Mutations in a minibinder against the Brevibacterium ribonuclease P protein

The binder covered a surface of the Brevibacterium ribonuclease P protein component where lysines and arginines surround exposed hydrophobic side chains. It was a 76-residue minibinder whose first helix lay against a target helix, while its second reached across the neighbouring strands.

Target sequence: MLPARNRIRRPEDFKRIFRSGRKAGSQTLVVHADLDTAHAPRVGFIVSKAVGNAVTRNLVKRRLRAISAELIDQLRGDYVIRAHPKAAHSDYAELKDSVQTALQRIHADQRL

Starting binder: NPIEELTIEELEAILDILIDAMFAIEDRAERGEFESAAARAAGARLHDDIAELFERLLDELFRQREERRRRRRRRQ

Folding the sequences together gives this model.
């Protein structure tokens, strides 16, 4: 379970992260990042309406929170994970792979 | 396409408004402040509609940012 101190809950933080412009993803999900913040890593979540009904969207969000908690030691900044429709048809391992791949791309991109 | 006529700055400003609106609806629902089950359901539907528009505008913002980045690389 992702602790509250590692969750992005303020709209202002979402706005800042989207403005930073750094992102990577796939048809399953997109990860946005604002790297090298001075505080402990944080993750926020947006699950697209096209993913499914409320039950499905809550399940996807819970899975992404769990994946984020497993990966917390790899994070260095603030992240927002946006889930797309394919996330509803992915199992936990596939979702985790998608997040890890996006993180690898984000962390490898050294452009400003 | 009317969305393409907006500048990056205009897209950012509108996205900020949409983010604020989505959070306001979520906060009201979490606090149990809708006056009825029907009002709560309407709020949820409104949230879904706002989120859909948000996704469209965010995609366009990143399209324009990539275009601007491509132009700057060509000029270097």
């Amino acid at each position: 379970m992702l602790p509250a101190r590692n969750r992005i809950r303020r709209p202002e933080d979402f706005k800042r992260i989207f403005r930073s412009g750094r992102k990577a993803g796939s048809q399953t999900l997109v990860v946005h990042a604002d790297l090298d913040t001075a505080h402990a890593p944080r993750v926020g979540f947006i699950v697209s309406k096209a993913v499914g009904n409320a039950v499905t969207r809550n399940l996807v969000k819970r899975r992404l929170r769990a994946i984020s908690a497993e990966l917390i030691d790899q994070l260095r900044g603030d992240y927002v994970i946006r889930a797309h429709p394919k996330a509803a048809h992915s199992d936990y391992a596939e979702l985790k792979d998608s997040v890890q791949t996006a993180l690898q791309r984000i962390h490898a991109d050294q452009r400003l | 396409n009317p969305i393409e006529e907006l500048t990056i700055e205009e897209l950012e400003a509108i996205l900020d408004i949409l983010i604020d609106a989505m959070f306001a609806i979520e906060d009201r629902a979490e606090r149990g402040e809708f006056e009825s089950a029907a009002a709560r359901a309407a709020g949820a539907r409104l949230h879904d509609d706002i989120a859909e528009l948000f996704e469209r505008l965010l995609d366009e913002l990143f399209r324009q940012r990539e275009e601007r980045r491509r132009r700057r690389r060509r000029r270097q």

All structures and binding outcomes here were predicted by computer, and none was measured. Each candidate was made from the parent, the best binder up to that point, and compared with it. Mutations were carried forward only where stated.

Candidate 1. D49E and A51T changed two second-helix residues that had no persistent target contact. The resulting binder was a stronger predicted hit than the parent, and both mutations were kept. Glu49 still made no lasting contact, while Thr51 grazed target Ile46, which hardly explains the gain.

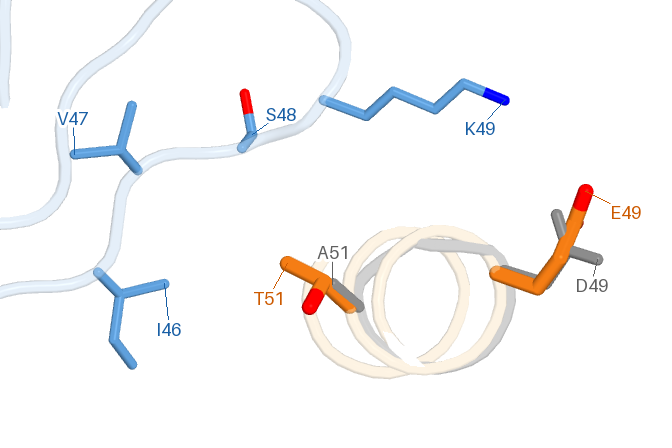
D49E and A51T beside target Ile46, Ser48 and Lys49, with old side chains gray, new ones orange and target residues blue. These views use one predicted model apiece and draw its polar contacts as dashes; only those that persist from model to model count as bonds in the text.

Candidate 2. E12G removed a side chain that brushed target Arg19, and L58R replaced a leucine resting on target Phe18 and Arg82. Predicted engagement fell far below the parent's. The model could not place the binder reliably. Arginine may have been repelled by target Arg82, and glycine may have loosened the first helix.

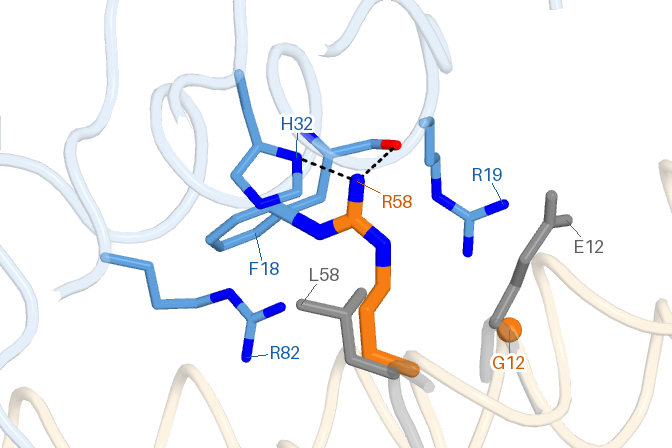
E12G and L58R with target Phe18, Arg19, His32 and Arg82.

Candidate 3. F23M replaced the ring lying against target Arg10, Pro11 and Phe14, while D59Y replaced a salt-bridge partner of target Arg82. The variant behaved in the model as a severely compromised binder. Its position was uncertain, and losing either the aromatic packing or the charge pair could have been responsible.

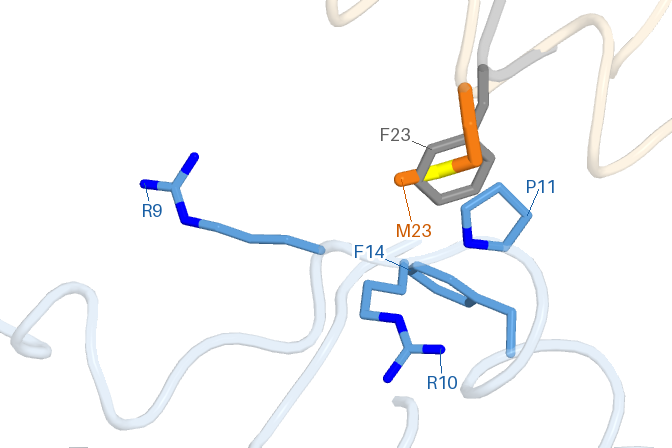
F23M with target Arg9, Arg10, Pro11 and Phe14.

Candidate 4. R65A shortened an arginine that hydrogen-bonded to the backbone of target Phe18 and Arg19 and leaned against the latter. This binder was a far weaker predicted hit than the parent. No dependable binding mode emerged. Alanine's side chain cannot form hydrogen bonds, suggesting that Arg65 had anchored this end of the second helix.

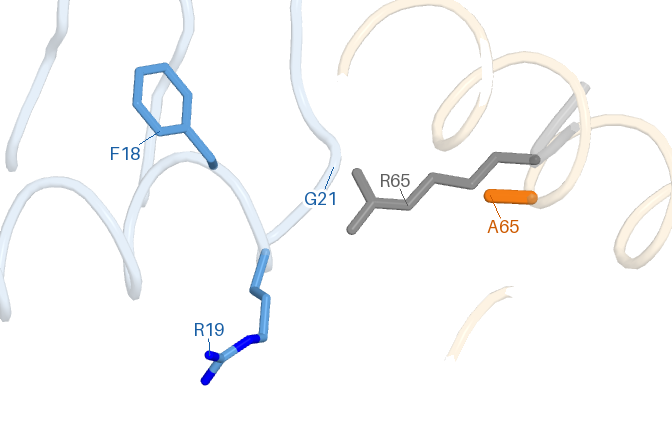
R65A with target Phe18, Arg19 and Gly21.

Candidate 5. T51W enlarged a residue in light contact with target Ile46, and F62M replaced a ring seated on target Gly21, Lys23 and His32. Computed engagement was sharply reduced relative to the parent. The new contacts could not be assigned. Tryptophan may have been too bulky, or flexible methionine a poor substitute for a flat ring.

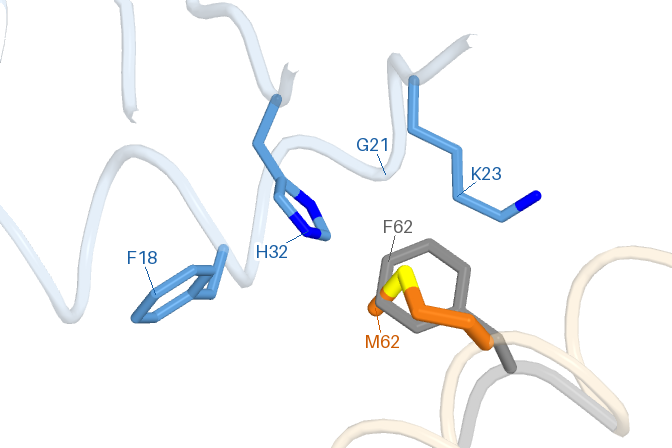
F62M with target Gly21, Lys23 and His32.

Candidate 6. R65W exchanged the arginine bonded to the backbone of target Phe18 and Arg19 for a large aromatic residue. The variant was modelled as a much poorer binder than the parent. Trp65 lay against target Arg19 and Gly21 without the hydrogen bonds, so packing alone apparently could not replace them.

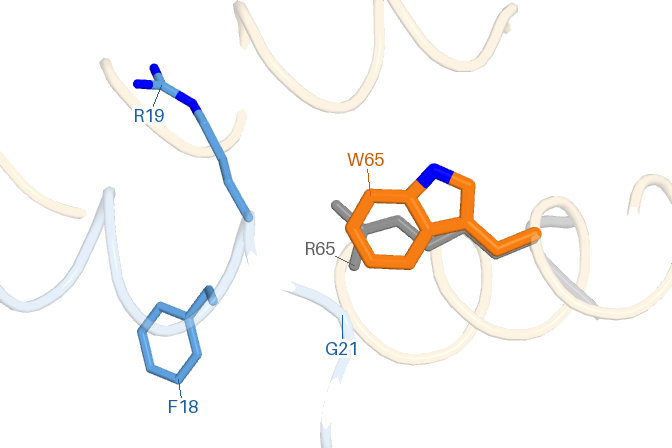
R65W with target Phe18, Arg19 and Gly21.

Candidate 7. E12M replaced a glutamate that skimmed target Arg19, and D16E lengthened an aspartate that touched target Lys15 and paired with Arg19. This binder was a predicted hit comparable to the parent. Met12 rested on target Phe18 and Arg19, and Glu16 preserved the aspartate's contacts. Binder Arg65 lost its packing against target Arg19, possibly offsetting any gain.

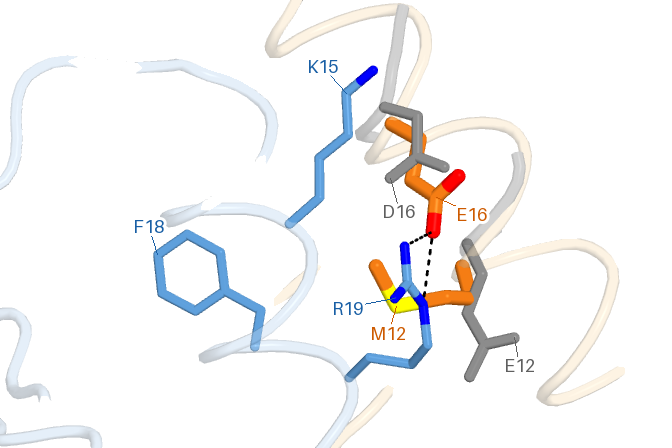
E12M and D16E with target Lys15, Phe18 and Arg19.

Candidate 8. E52D and E55M changed two glutamates with only glancing contacts, the first with target Lys49 and the second with target Ile46, Ser48 and Arg82. Predicted engagement dropped steeply from the parent's. The model found no convincing arrangement. Position 55 may need a polar group, although the shorter side chain at 52 could also have mattered.

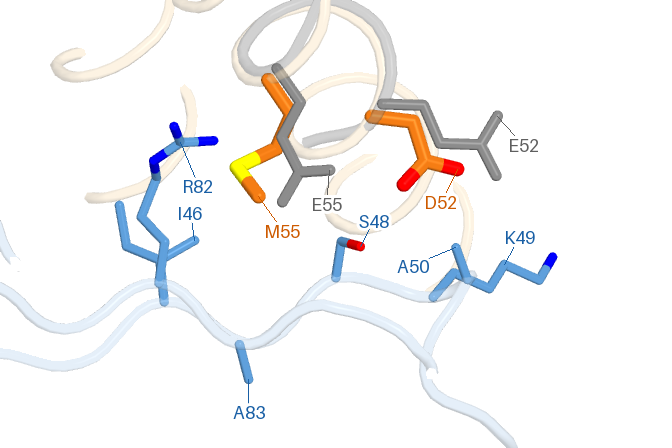
E52D and E55M with target Ile46, Ser48, Lys49 and Arg82.

Candidate 9. E12S altered a marginal contact with target Arg19, and R65E reversed the charge of the residue bonded to the backbone of target Phe18 and Arg19. The variant behaved computationally as a badly compromised binder. Its placement was unresolved. A carboxylate cannot donate hydrogen bonds as arginine does, a plausible cause, though the two mutations were not separated.

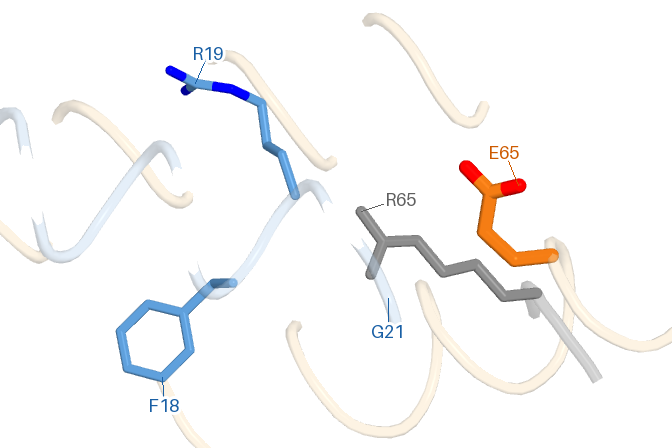
R65E with target Phe18, Arg19 and Gly21.

Candidate 10. E55N put a shorter, neutral amide in place of the glutamate that lightly touched target Ile46, Ser48 and Arg82. This binder was a weaker predicted hit than the parent. Asn55 hydrogen-bonded to target Arg82, but in this background that perhaps did not repay the loss of negative charge near a basic surface.

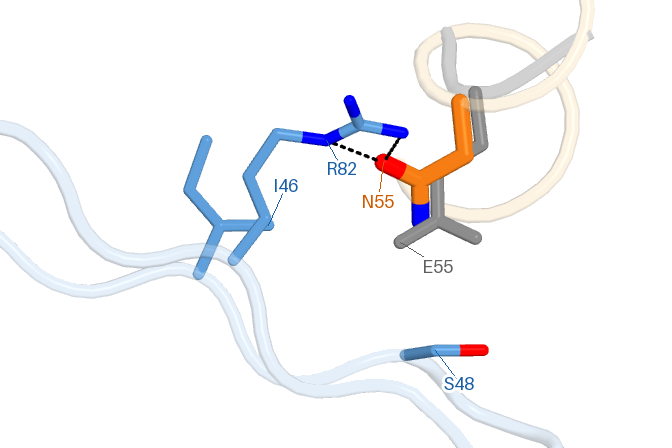
E55N with target Ile46, Ser48 and Arg82.

Candidate 11. E52L replaced a glutamate that only just reached target Lys49. Predicted engagement improved relative to the parent, and the mutation was kept. Leu52 packed against that lysine, probably along its hydrocarbon stem. Binder Glu49 gained a salt bridge to the same lysine, while binder Thr51 settled on target Ser48 and binder Glu55 hydrogen-bonded to that serine, suggesting a closer fit along this stretch.

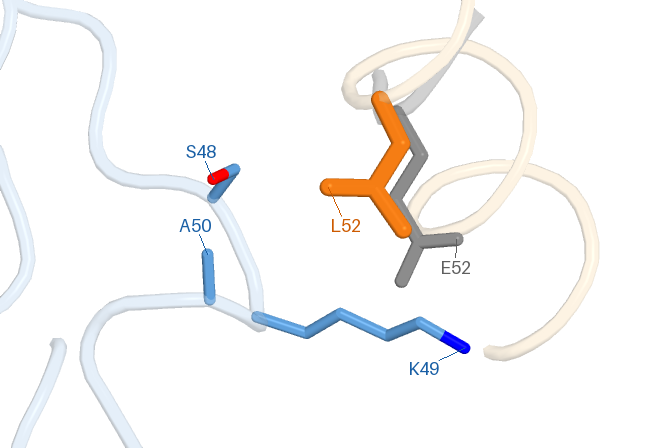
E52L with target Ser48, Lys49 and Ala50.

Candidate 12. D16H replaced the aspartate that touched target Lys15 and paired with Arg19, and F23L replaced the ring against target Arg9, Arg10, Pro11 and Phe14. The variant was predicted to be a greatly impaired binder. No trustworthy complex was obtained. The first helix may have suffered from losing its salt bridge, its broad aromatic contact or both.

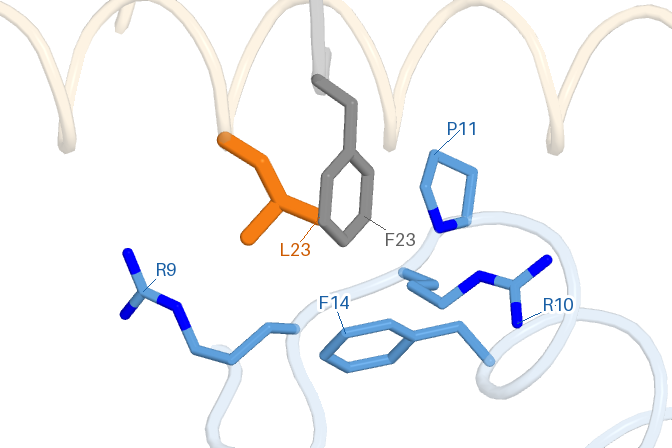
F23L with target Arg9, Arg10, Pro11 and Phe14.

Candidate 13. T51L changed the threonine on target Ser48, and L58T changed the leucine against target Phe18, His32 and Arg82. This binder was a much weaker predicted hit than the parent. Leu51 still met target Ser48, whereas Thr58 retained only a faint contact with target Arg82. Lost hydrophobic packing at 58 seemed the likelier cause, although neither mutation was tested alone.

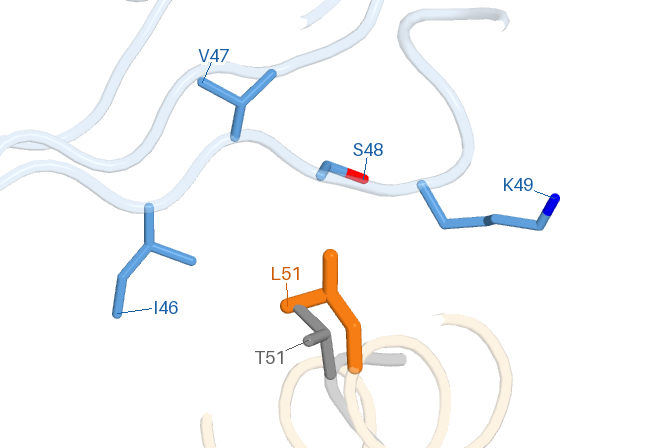
T51L with target Ile46, Ser48 and Lys49.

Candidate 14. L52I reshaped the side chain on target Lys49, and R69H replaced an arginine near the similarly charged target Arg111. Modelled engagement was reduced relative to the parent. His69 packed against that target arginine, but Ile52 had no stable contact. Target Lys49 switched its salt bridge from binder Glu49 to Asp48, which left target Arg57, and binder Ile19 lost target Phe14. Isoleucine's branching near the backbone may have fitted less well, though R69H could have contributed.

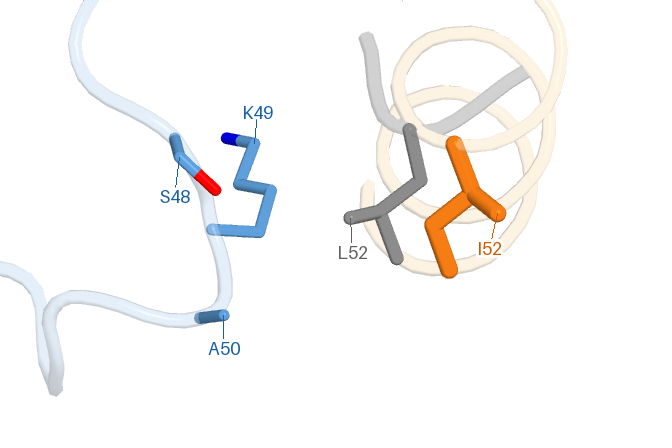
L52I with target Ser48, Lys49 and Ala50.

Candidate 15. F23T and F54S substituted small polar residues for two rings, the first on target Arg9, Arg10, Pro11 and Phe14, the second on target Phe18 and Ile46. The variant behaved in the model as a severely compromised binder. Its orientation was uncertain, probably because both helices had given up hydrophobic bulk.

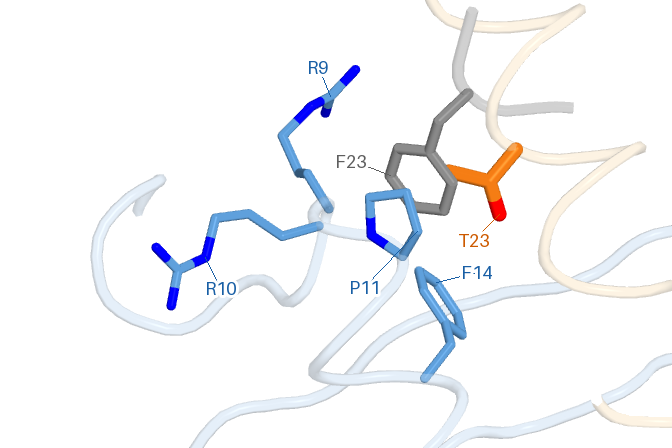
F23T with target Arg9, Arg10, Pro11 and Phe14.

Candidate 16. D16E, this time alone, extended the aspartate contacting target Lys15 and Arg19. This binder was a predicted hit on a par with the parent. Glu16 kept both the packing and the salt bridge, so either acid appeared to suit the site. Binder Arg65 lost its packing and backbone hydrogen bond with target Arg19 at no evident net cost.

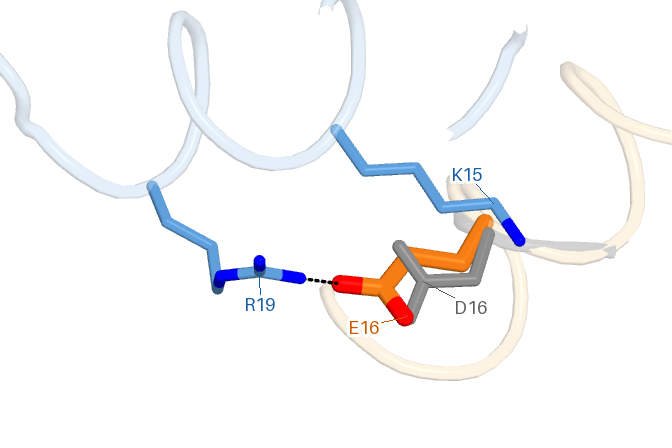
D16E with target Lys15 and Arg19.

Candidate 17. F54M replaced the ring on target Phe18 and Ile46, and E55N replaced a glutamate that now hydrogen-bonded to target Ser48 and formed a salt bridge with target Arg82. Predicted engagement improved on the parent's, and both mutations were kept. Met54 only brushed target Ile46, while Asn55 hydrogen-bonded to both of the glutamate's partners. Binder Leu15 and Met22 gained contacts with target Phe14 and Phe18, the leucine meeting Phe18 and the methionine Phe14, although binder Arg65 lost its bond to the target Arg19 backbone. A slimmer residue at 54 may have let the first helix settle closer. However, Leu52 had also arrived since E55N was tried alone, so F54M could not take sole credit.

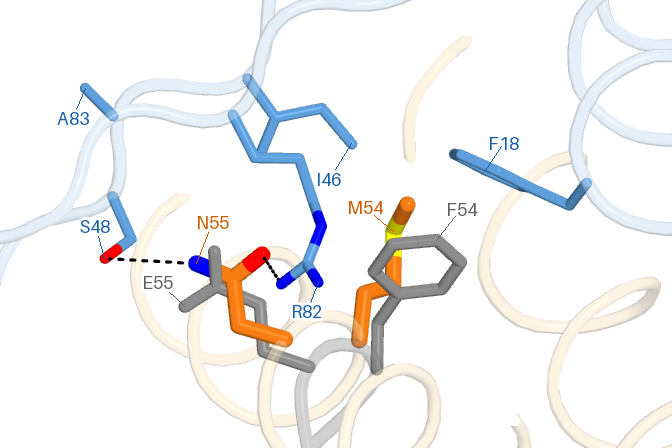
F54M and E55N with target Phe18, Ile46, Ser48 and Arg82.

Candidate 17 was the best design overall, carrying D49E, A51T, E52L, F54M and E55N. Its predicted binding was far better than that of the starting binder, and its interface was modelled with confidence.

Final binder: NPIEELTIEELEAILDILIDAMFAIEDRAERGEFESAAARAAGARLHDEITLLMNRLLDELFRQREERRRRRRRRQ

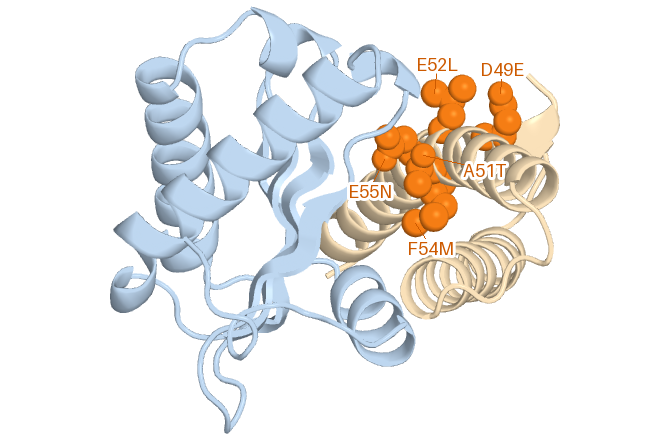
The final complex, with the target pale blue, the binder pale orange and side chains that differ from the start as orange spheres.

The predictions favored a hydrophobic centre on the binder: Phe23 against target Pro11 and Phe14, Leu58 against target Phe18, and Phe62 over target Gly21 and His32. Every candidate that changed one of these fared far worse, though always with a second mutation. Binder Ile19 also sat in this patch but was never varied. The clearest single requirement was arginine at binder position 65, hydrogen-bonding to the target backbone.

Around that centre, the predictions favored acids at binder positions 16 and 59, facing target Arg19 and Arg82, and leucine at 52 against target Lys49. Binder Glu49 with Thr51, and Met54 with Asn55, were favored as pairs. The predictions argued against replacing the binder's Arg65, giving up the rings at 23 and 62, or putting a charged or small polar side chain at 58.